# Minibinder mutations against a Bacteroidota 3-hydroxymyristoyl/3-hydroxydecanoyl-(acyl carrier protein) dehydratase

Target sequence: MKYIPQGPPFVMIDELLRTGDTETLTAFTVREGHLFVDNGHFTEPGLMENMAQTAAAGMGKKAEDNQEPVRVGFIGAIKNWQLHRLPVIGDTLNTRISVLHQVMNAHIVQAVITCGGAPVAEAEFKIFLQEA

Starting binder: QYIRKLSEEEVFKLFLKSRAKLFIKVLMEDEGMSEEEAKEIVESEVKKAFKYIEENGKDAIDYLSMFFTFNATEENILELLEAYEKIFSQ

Structure prediction before any mutation:
């Protein structure tokens, strides 16, 4: 995906479905042999990376649309992590990132992953963007 | 309903493990290390980070999070490993 710098073994997003001022939506299908698949299940670390890469993709697309450089972001915190179930091979995950607050270069976002409309996982991320 | 709820410290430790898998992959693919060599380096640094978190709590998490980027590249990952080695070699 052109909006994130990661290559194939690190890529956690198949498609950027939508971006808006405060929202980003992606799709990702869990495949056998993926780095974060263990015993047929997509693991919590994989879900965290999918959320992080969705946030990065949305910010990268927005920067490109505004003809601005893509900024490096740091994850300062992940809070209120809740796992509802682990996905399995063949599941297509939809991840929604919603901006809750922005204070200076700190962005508080909500991340929600669903599969077929059913909840998979959710958390809040505090992201610090480096000044351009 | 949820099957698992994690504290901020527990979440950060899992995220660090996620990044450890990526660090191992980068060392193997771009530095030509064997899997065993890459794992030894990365897992040693992760273990030191976990011990630091256990001993210093939130302050350790705040410090270590400065070295995590959510748009990581091969170059960023190698720099982070170097920073961890410097932090824990003192």

All structures and binding effects described here were predicted by computation, not measured.

## Tyr2 to Leu, Arg4 to Lys, Lys21 to Arg

These binder mutations were predicted to be neutral, and the starting design remained the reference. In the N-terminal loop, Leu2 added contact with target His84, while Lys4 preserved the salt bridge to target Glu44. Arg21, in helix 1, gained a salt bridge to target Asp38, without net benefit to the mutant.

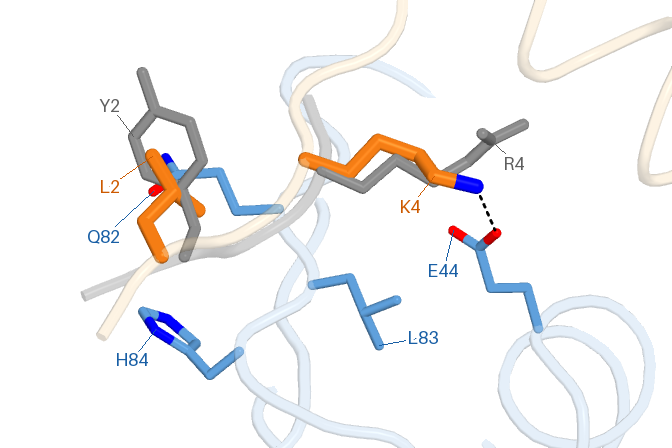
Arg4 to Lys and Tyr2 to Leu (old side chains gray, new orange) beside target Glu44, Gln82, Leu83 and His84 (blue). Dashes in these pictures mark polar contacts in a single prediction; only those that persist from model to model count as bonds in the text.

## Arg4 to Ala, Val11 to Leu, Phe15 to Ser

Predicted affinity decreased, and no reliable binding mode emerged. Alanine could not replace the Arg4 salt bridge. Val11 and Phe15 in helix 1 had covered target Met48 and Ile78, a hydrophobic patch probably ill suited to serine.

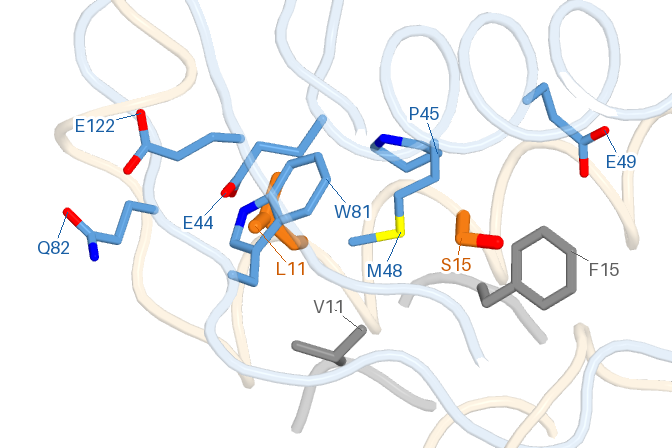
Val11 to Leu and Phe15 to Ser, overlaid on the earlier pose, near target Met48, Glu49 and Trp81.

## Glu8 to Phe, Ser65 to Asn, Phe70 to Ser

The predicted effect was negative, with the binder's placement uncertain. Glu8 had rested against target Lys79, and Ser65 against target Gly76. Loop residue Phe70 had filled a hydrophobic pocket including target Ala55, Ile75 and Ile127, so its loss was a plausible cause.

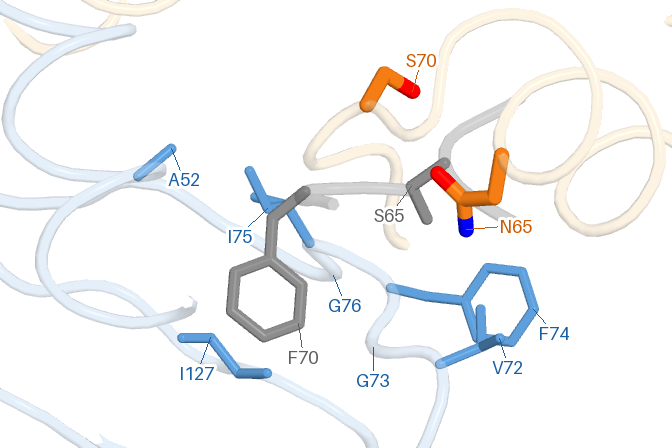
Phe70 to Ser and Ser65 to Asn, overlaid on the earlier pose, with target Ala52, Ile75, Gly76 and Ile127.

## Arg4 to Phe, Leu6 to Glu, Arg19 to Glu

This mutant was inferior by the score and could not be positioned reliably. It removed the arginines paired with target Glu44 and Glu49, and put a charge where Leu6 had lain against target Trp81. The new glutamates may have been repelled by this acidic surface.

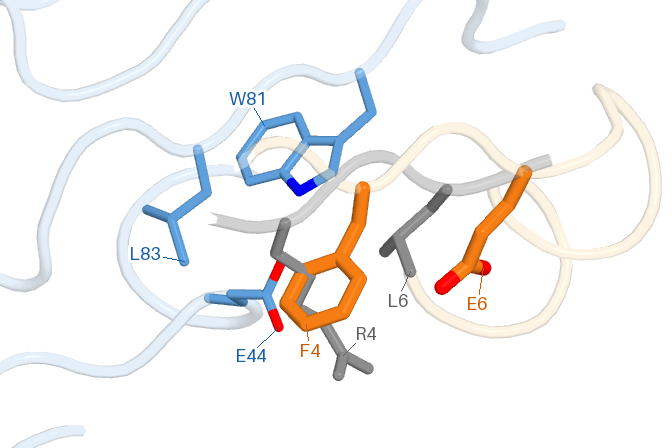
Arg4 to Phe and Leu6 to Glu near target Glu44, Trp81 and Leu83.

## Leu6 to Val, Glu8 to Pro, Lys25 to Asn

These mutations were predicted to be damaging. The original side chains had touched target Trp81, Lys79 and Pro9, respectively. The shorter replacements may have fallen short, but no dependable model of the complex was available to show it.

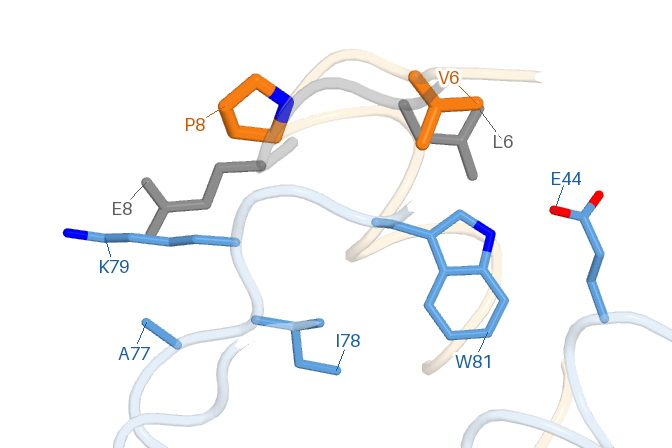
Leu6 to Val and Glu8 to Pro near target Ile78, Lys79 and Trp81.

## Arg4 to Phe

Alone, this mutation was predicted to be deleterious, leaving the binding mode unresolved. An aromatic ring cannot form a salt bridge with target Glu44. Since lysine had been accommodated, positive charge appeared to be what mattered here.

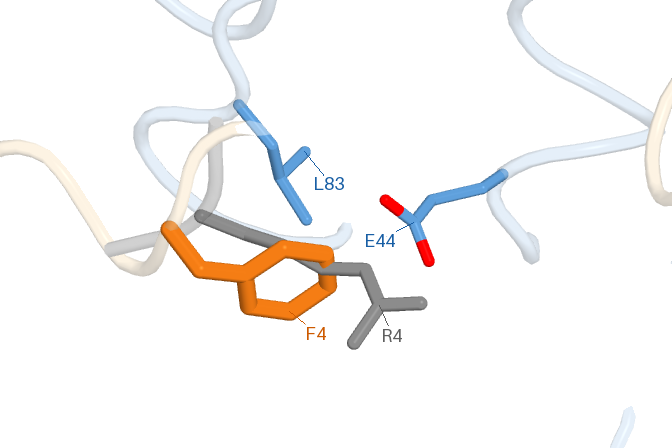
Arg4 to Phe beside target Glu44 and Leu83.

## Leu14 to Ile, Phe15 to Asn, Leu22 to Thr

Predicted affinity fell, and the mutant found no convincing orientation. Leu14 and Phe15 had shared target Met48, while Leu22 had met target Phe10. Two polar replacements probably weakened this hydrophobic face of helix 1.

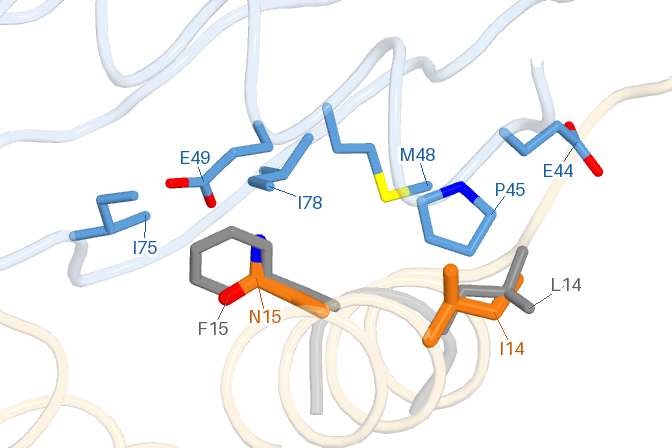
Phe15 to Asn and Leu14 to Ile near target Met48, Ile75 and Ile78.

## Ile3 to Trp, Ser18 to Glu, Met66 to Tyr

The predicted effect was negative, again without a trustworthy complex. Ile3 had lain along target Leu83 and His84, and Met66 had only grazed target Phe74. Ser18 had hydrogen-bonded to target Glu49, where glutamate might bring both crowding and repulsion.

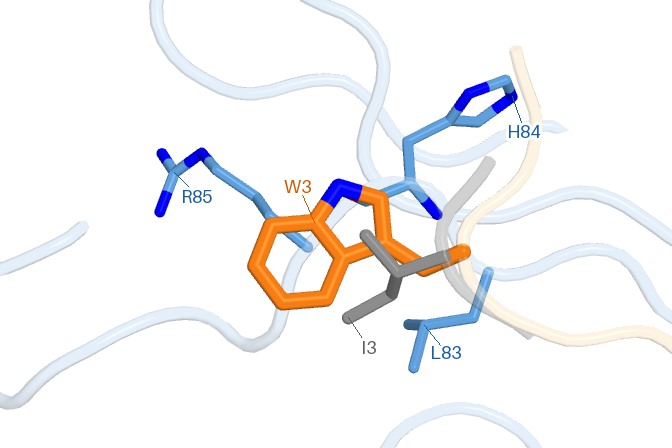
Ile3 to Trp beside target Leu83, His84 and Arg85.

## Ser18 to Ala, Met66 to Gln, Ala72 to Pro

This combination was predicted to be advantageous and became the reference. Ala18 gave up the hydrogen bond to target Glu49 but stayed against target Phe36 and Pro45, nonpolar neighbors suited to a methyl group. Gln66 and Pro72 made only marginal contact, and no single mutation could be credited.

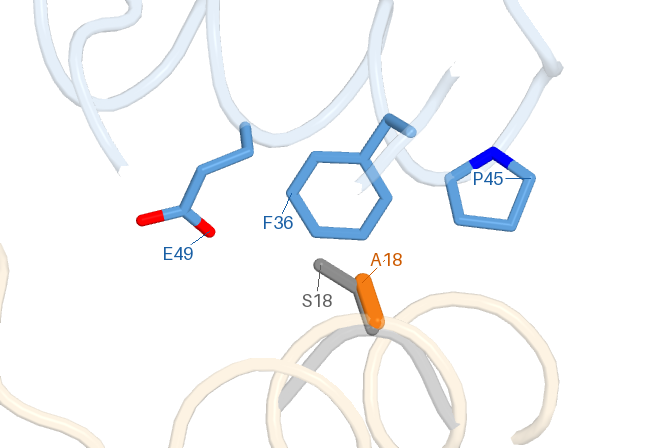
Ser18 to Ala with target Phe36, Pro45 and Glu49.

## Phe70 to Leu

Predicted affinity increased greatly, and leucine was carried forward. It kept the backbone hydrogen bond to target Gly73 and the contacts with target Ala55, Ala56, Ile75 and Ile127. It lost target Met59 and Leu129 but picked up Ala52. The smaller, branched side chain probably fitted the pocket better than the flat ring.

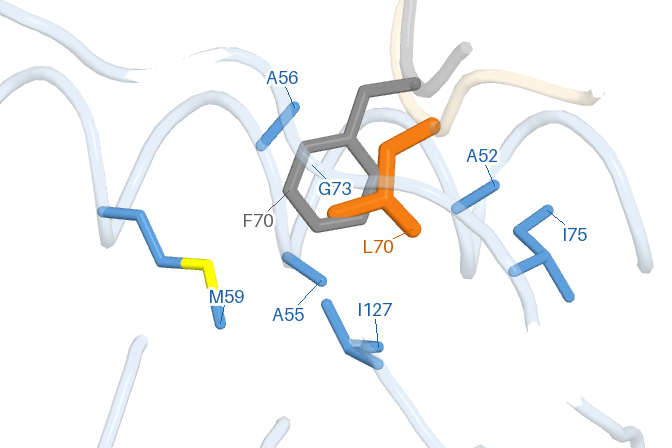
Phe70 to Leu among target Ala52, Ala55, Ala56, Met59, Ile75 and Ile127.

## Arg4 to Ser, Gln66 to Met, Leu70 to Ala

This mutant was far inferior by the score. Ala70 kept its backbone bond but packed against target Ile75 alone, leaving the pocket mostly empty. Ser4 traded the salt bridge with target Glu44 for a hydrogen bond and lost its backbone link to target Leu83. Both losses probably contributed, whereas Met66 remained peripheral.

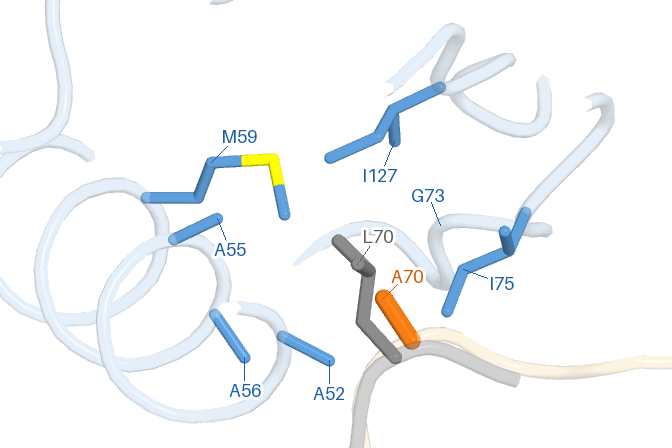
Leu70 to Ala among target Ala52, Ala56, Gly73, Ile75 and Ile127.

## Phe15 to Leu, Ala18 to Ser, Leu70 to Met

Together, these mutations were predicted to be deleterious. Leu15 retained only target Ile75 among its partners, and Ser18 regained its hydrogen bond to target Glu49. Met70 reached target Met59 and Phe74 but lost Ile75, possibly a poorer fit for the pocket, although its effect was not isolated.

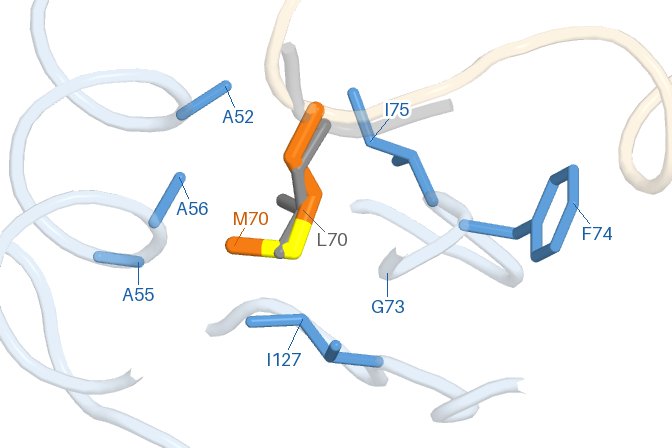
Leu70 to Met among target Ala52, Ala56, Phe74, Ile75 and Ile127.

## Leu6 to Met, Leu14 to Ala, Arg19 to Lys

Predicted affinity decreased. Met6 extended to target Glu44 and Met48 but lost the backbone hydrogen bond to target Trp81. Ala14 no longer reached target Glu44 or Pro45, and Lys19 kept the salt bridge to target Glu49 with less packing. The longer methionine apparently did not compensate.

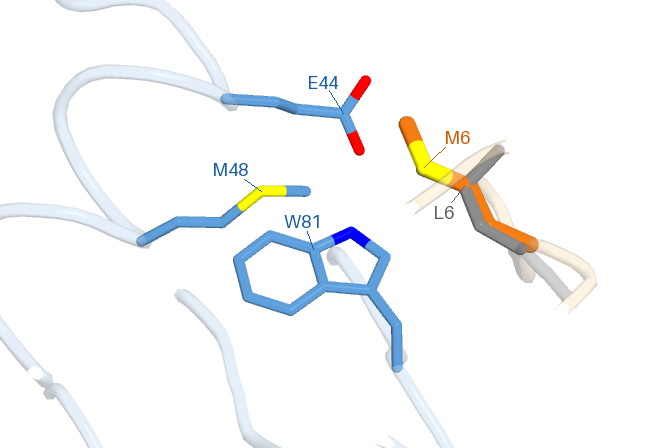
Leu6 to Met near target Glu44, Met48 and Trp81.

## Ile3 to Leu, Val11 to Gly, Lys21 to Arg

The predicted effect was positive, making this the new reference. Leu3 preserved isoleucine's contacts. Gly11 gave up most packing, but binder Leu14 now touched target Trp81. Arg21 added a hydrogen bond to the backbone of target Leu35 and a salt bridge to target Asp38. These may have helped, though the same bonds had appeared in the earlier neutral mutant.

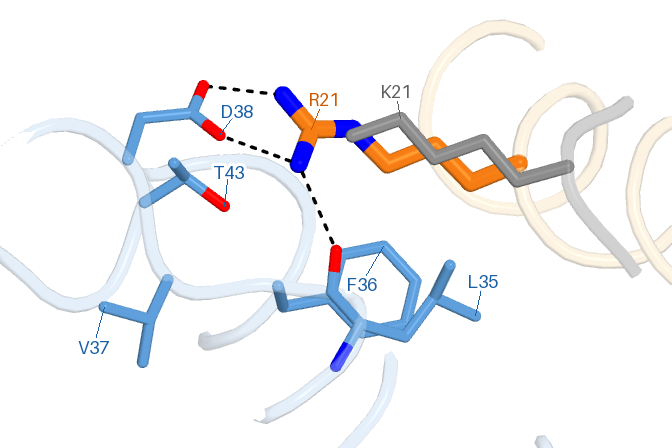
Lys21 to Arg near target Leu35, Phe36 and Asp38.

## Gln1 to Asn, Phe15 to Leu, Asp59 to Glu

This mutant was superior by the score and replaced the reference. Asn1 kept a backbone hydrogen bond to target His84, and Glu59 in helix 3 stayed off the interface. This time Leu15 held target Met48, Ile75 and Ile78, as phenylalanine had, suggesting that its fit depended on the surrounding sequence. The contacts did not explain the gain.

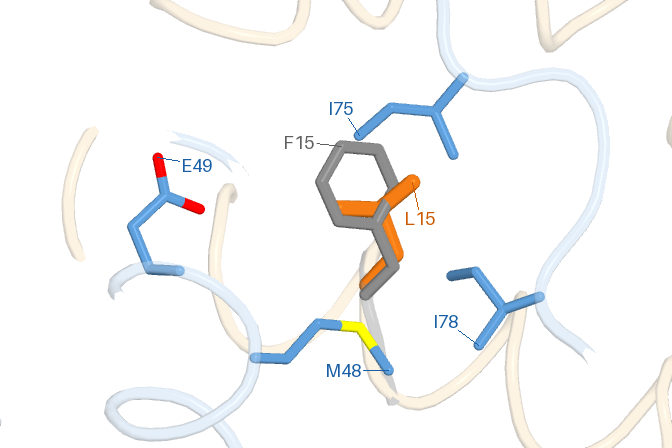
Phe15 to Leu with target Met48, Glu49, Ile75 and Ile78.

## Ile41 to Val, Phe68 to Met, Asn71 to Ser

These mutations were predicted to be tolerated, with no real change, and were not retained. Position 41 in helix 2 made no lasting target contact. Met68 kept a hydrogen bond to target Ile75 that used only backbone atoms, and Ser71, like asparagine, merely brushed target Gln53 and Ala56.

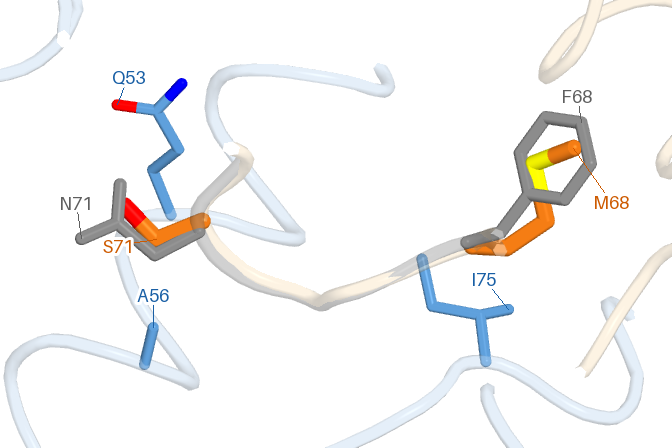
Phe68 to Met and Asn71 to Ser near target Gln53, Ala56 and Ile75.

## Thr69 to Pro

Proline was predicted to be damaging here. It stayed against target Phe74 but lost target Val72. Its rigid ring may also have strained the loop that presents Leu70 to the pocket.

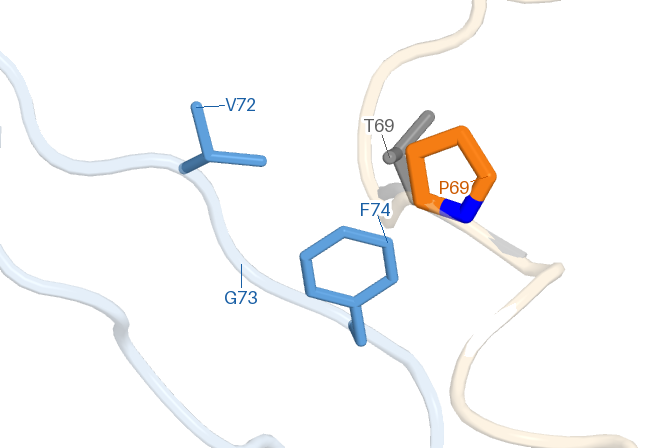
Thr69 to Pro beside target Val72, Gly73 and Phe74.

## Tyr2 to Pro, Lys25 to Pro, Thr69 to Pro

Predicted affinity dropped. Pro69 again lost target Val72. Pro2 packed against target Gln82 and His84, but Asn1 lost its hydrogen bond. Pro25 contacted target Leu35 instead of Pro9 and, lacking a backbone amide hydrogen, may have distorted helix 1.

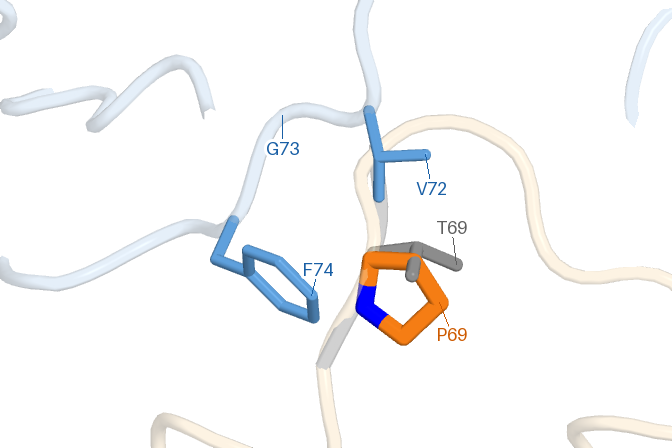
Thr69 to Pro in the triple mutant, with target Val72, Gly73 and Phe74.

## Phe67 to Leu

The predicted effect was negative. Phe67, in helix 3, had only skimmed target Phe74, and leucine made no stable contact. Binder Thr69 also lost target Val72, suggesting that the ring helped support the adjoining loop.

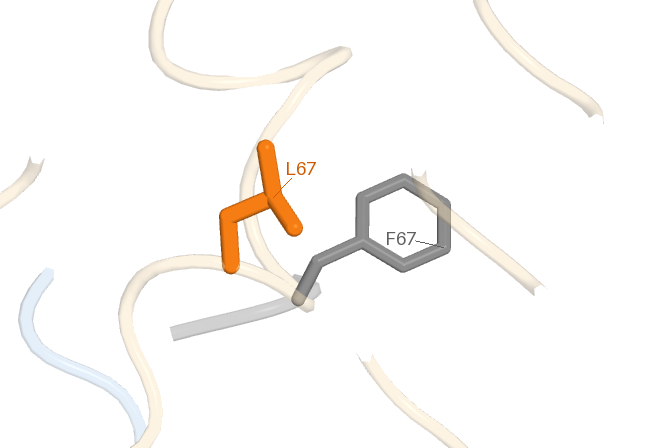
Phe67 to Leu, with no target residue close enough to be drawn.

## The resulting design

The best design was the reference established by Gln1 to Asn, Phe15 to Leu and Asp59 to Glu. It also carried Leu3, Gly11, Ala18, Arg21, Gln66, Leu70 and Pro72. It had a confidently modelled interface and was predicted to bind far better than the start.

Final binder: NYLRKLSEEEGFKLLLKARARLFIKVLMEDEGMSEEEAKEIVESEVKKAFKYIEENGKEAIDYLSQFFTLNPTEENILELLEAYEKIFSQ

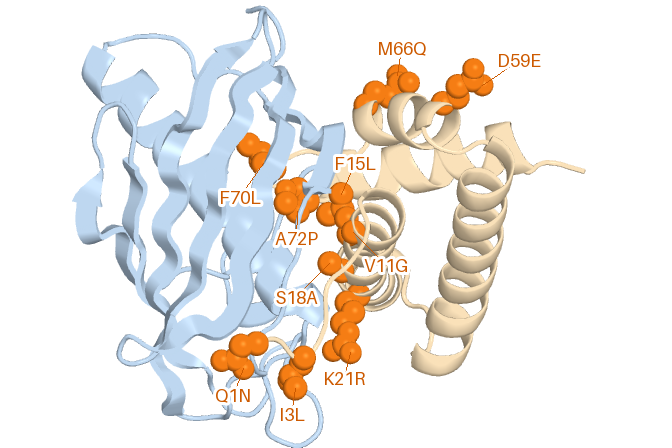
The final complex, with the target pale blue, the binder pale orange and side chains differing from the start as orange spheres.

## What the predictions favored

The clearest preference was for leucine at binder position 70, in the pocket formed by target Ala52, Ala55, Ala56, Ile75 and Ile127. Thr69 and Phe67 were best left in place beside it.

Along helix 1, the predictions favored nonpolar side chains: Leu14 and Leu15 over target Met48, a small Ala18 against target Phe36 and Pro45, and Leu22 near target Phe10. Positive charges at binder positions 4, 19 and 21 matched target Glu44, Glu49 and Asp38, with the strongest evidence at position 4. Binder residues 3, 4 and 6 made backbone hydrogen bonds to target Leu83 and Trp81, and residues 68 and 70 to target Ile75 and Gly73.

The predictions argued directly against phenylalanine at position 4, leucine at 67 and proline at 69. Combined mutants also suggested avoiding very small residues at 70, polar residues at 15, and acidic residues facing the target's glutamates.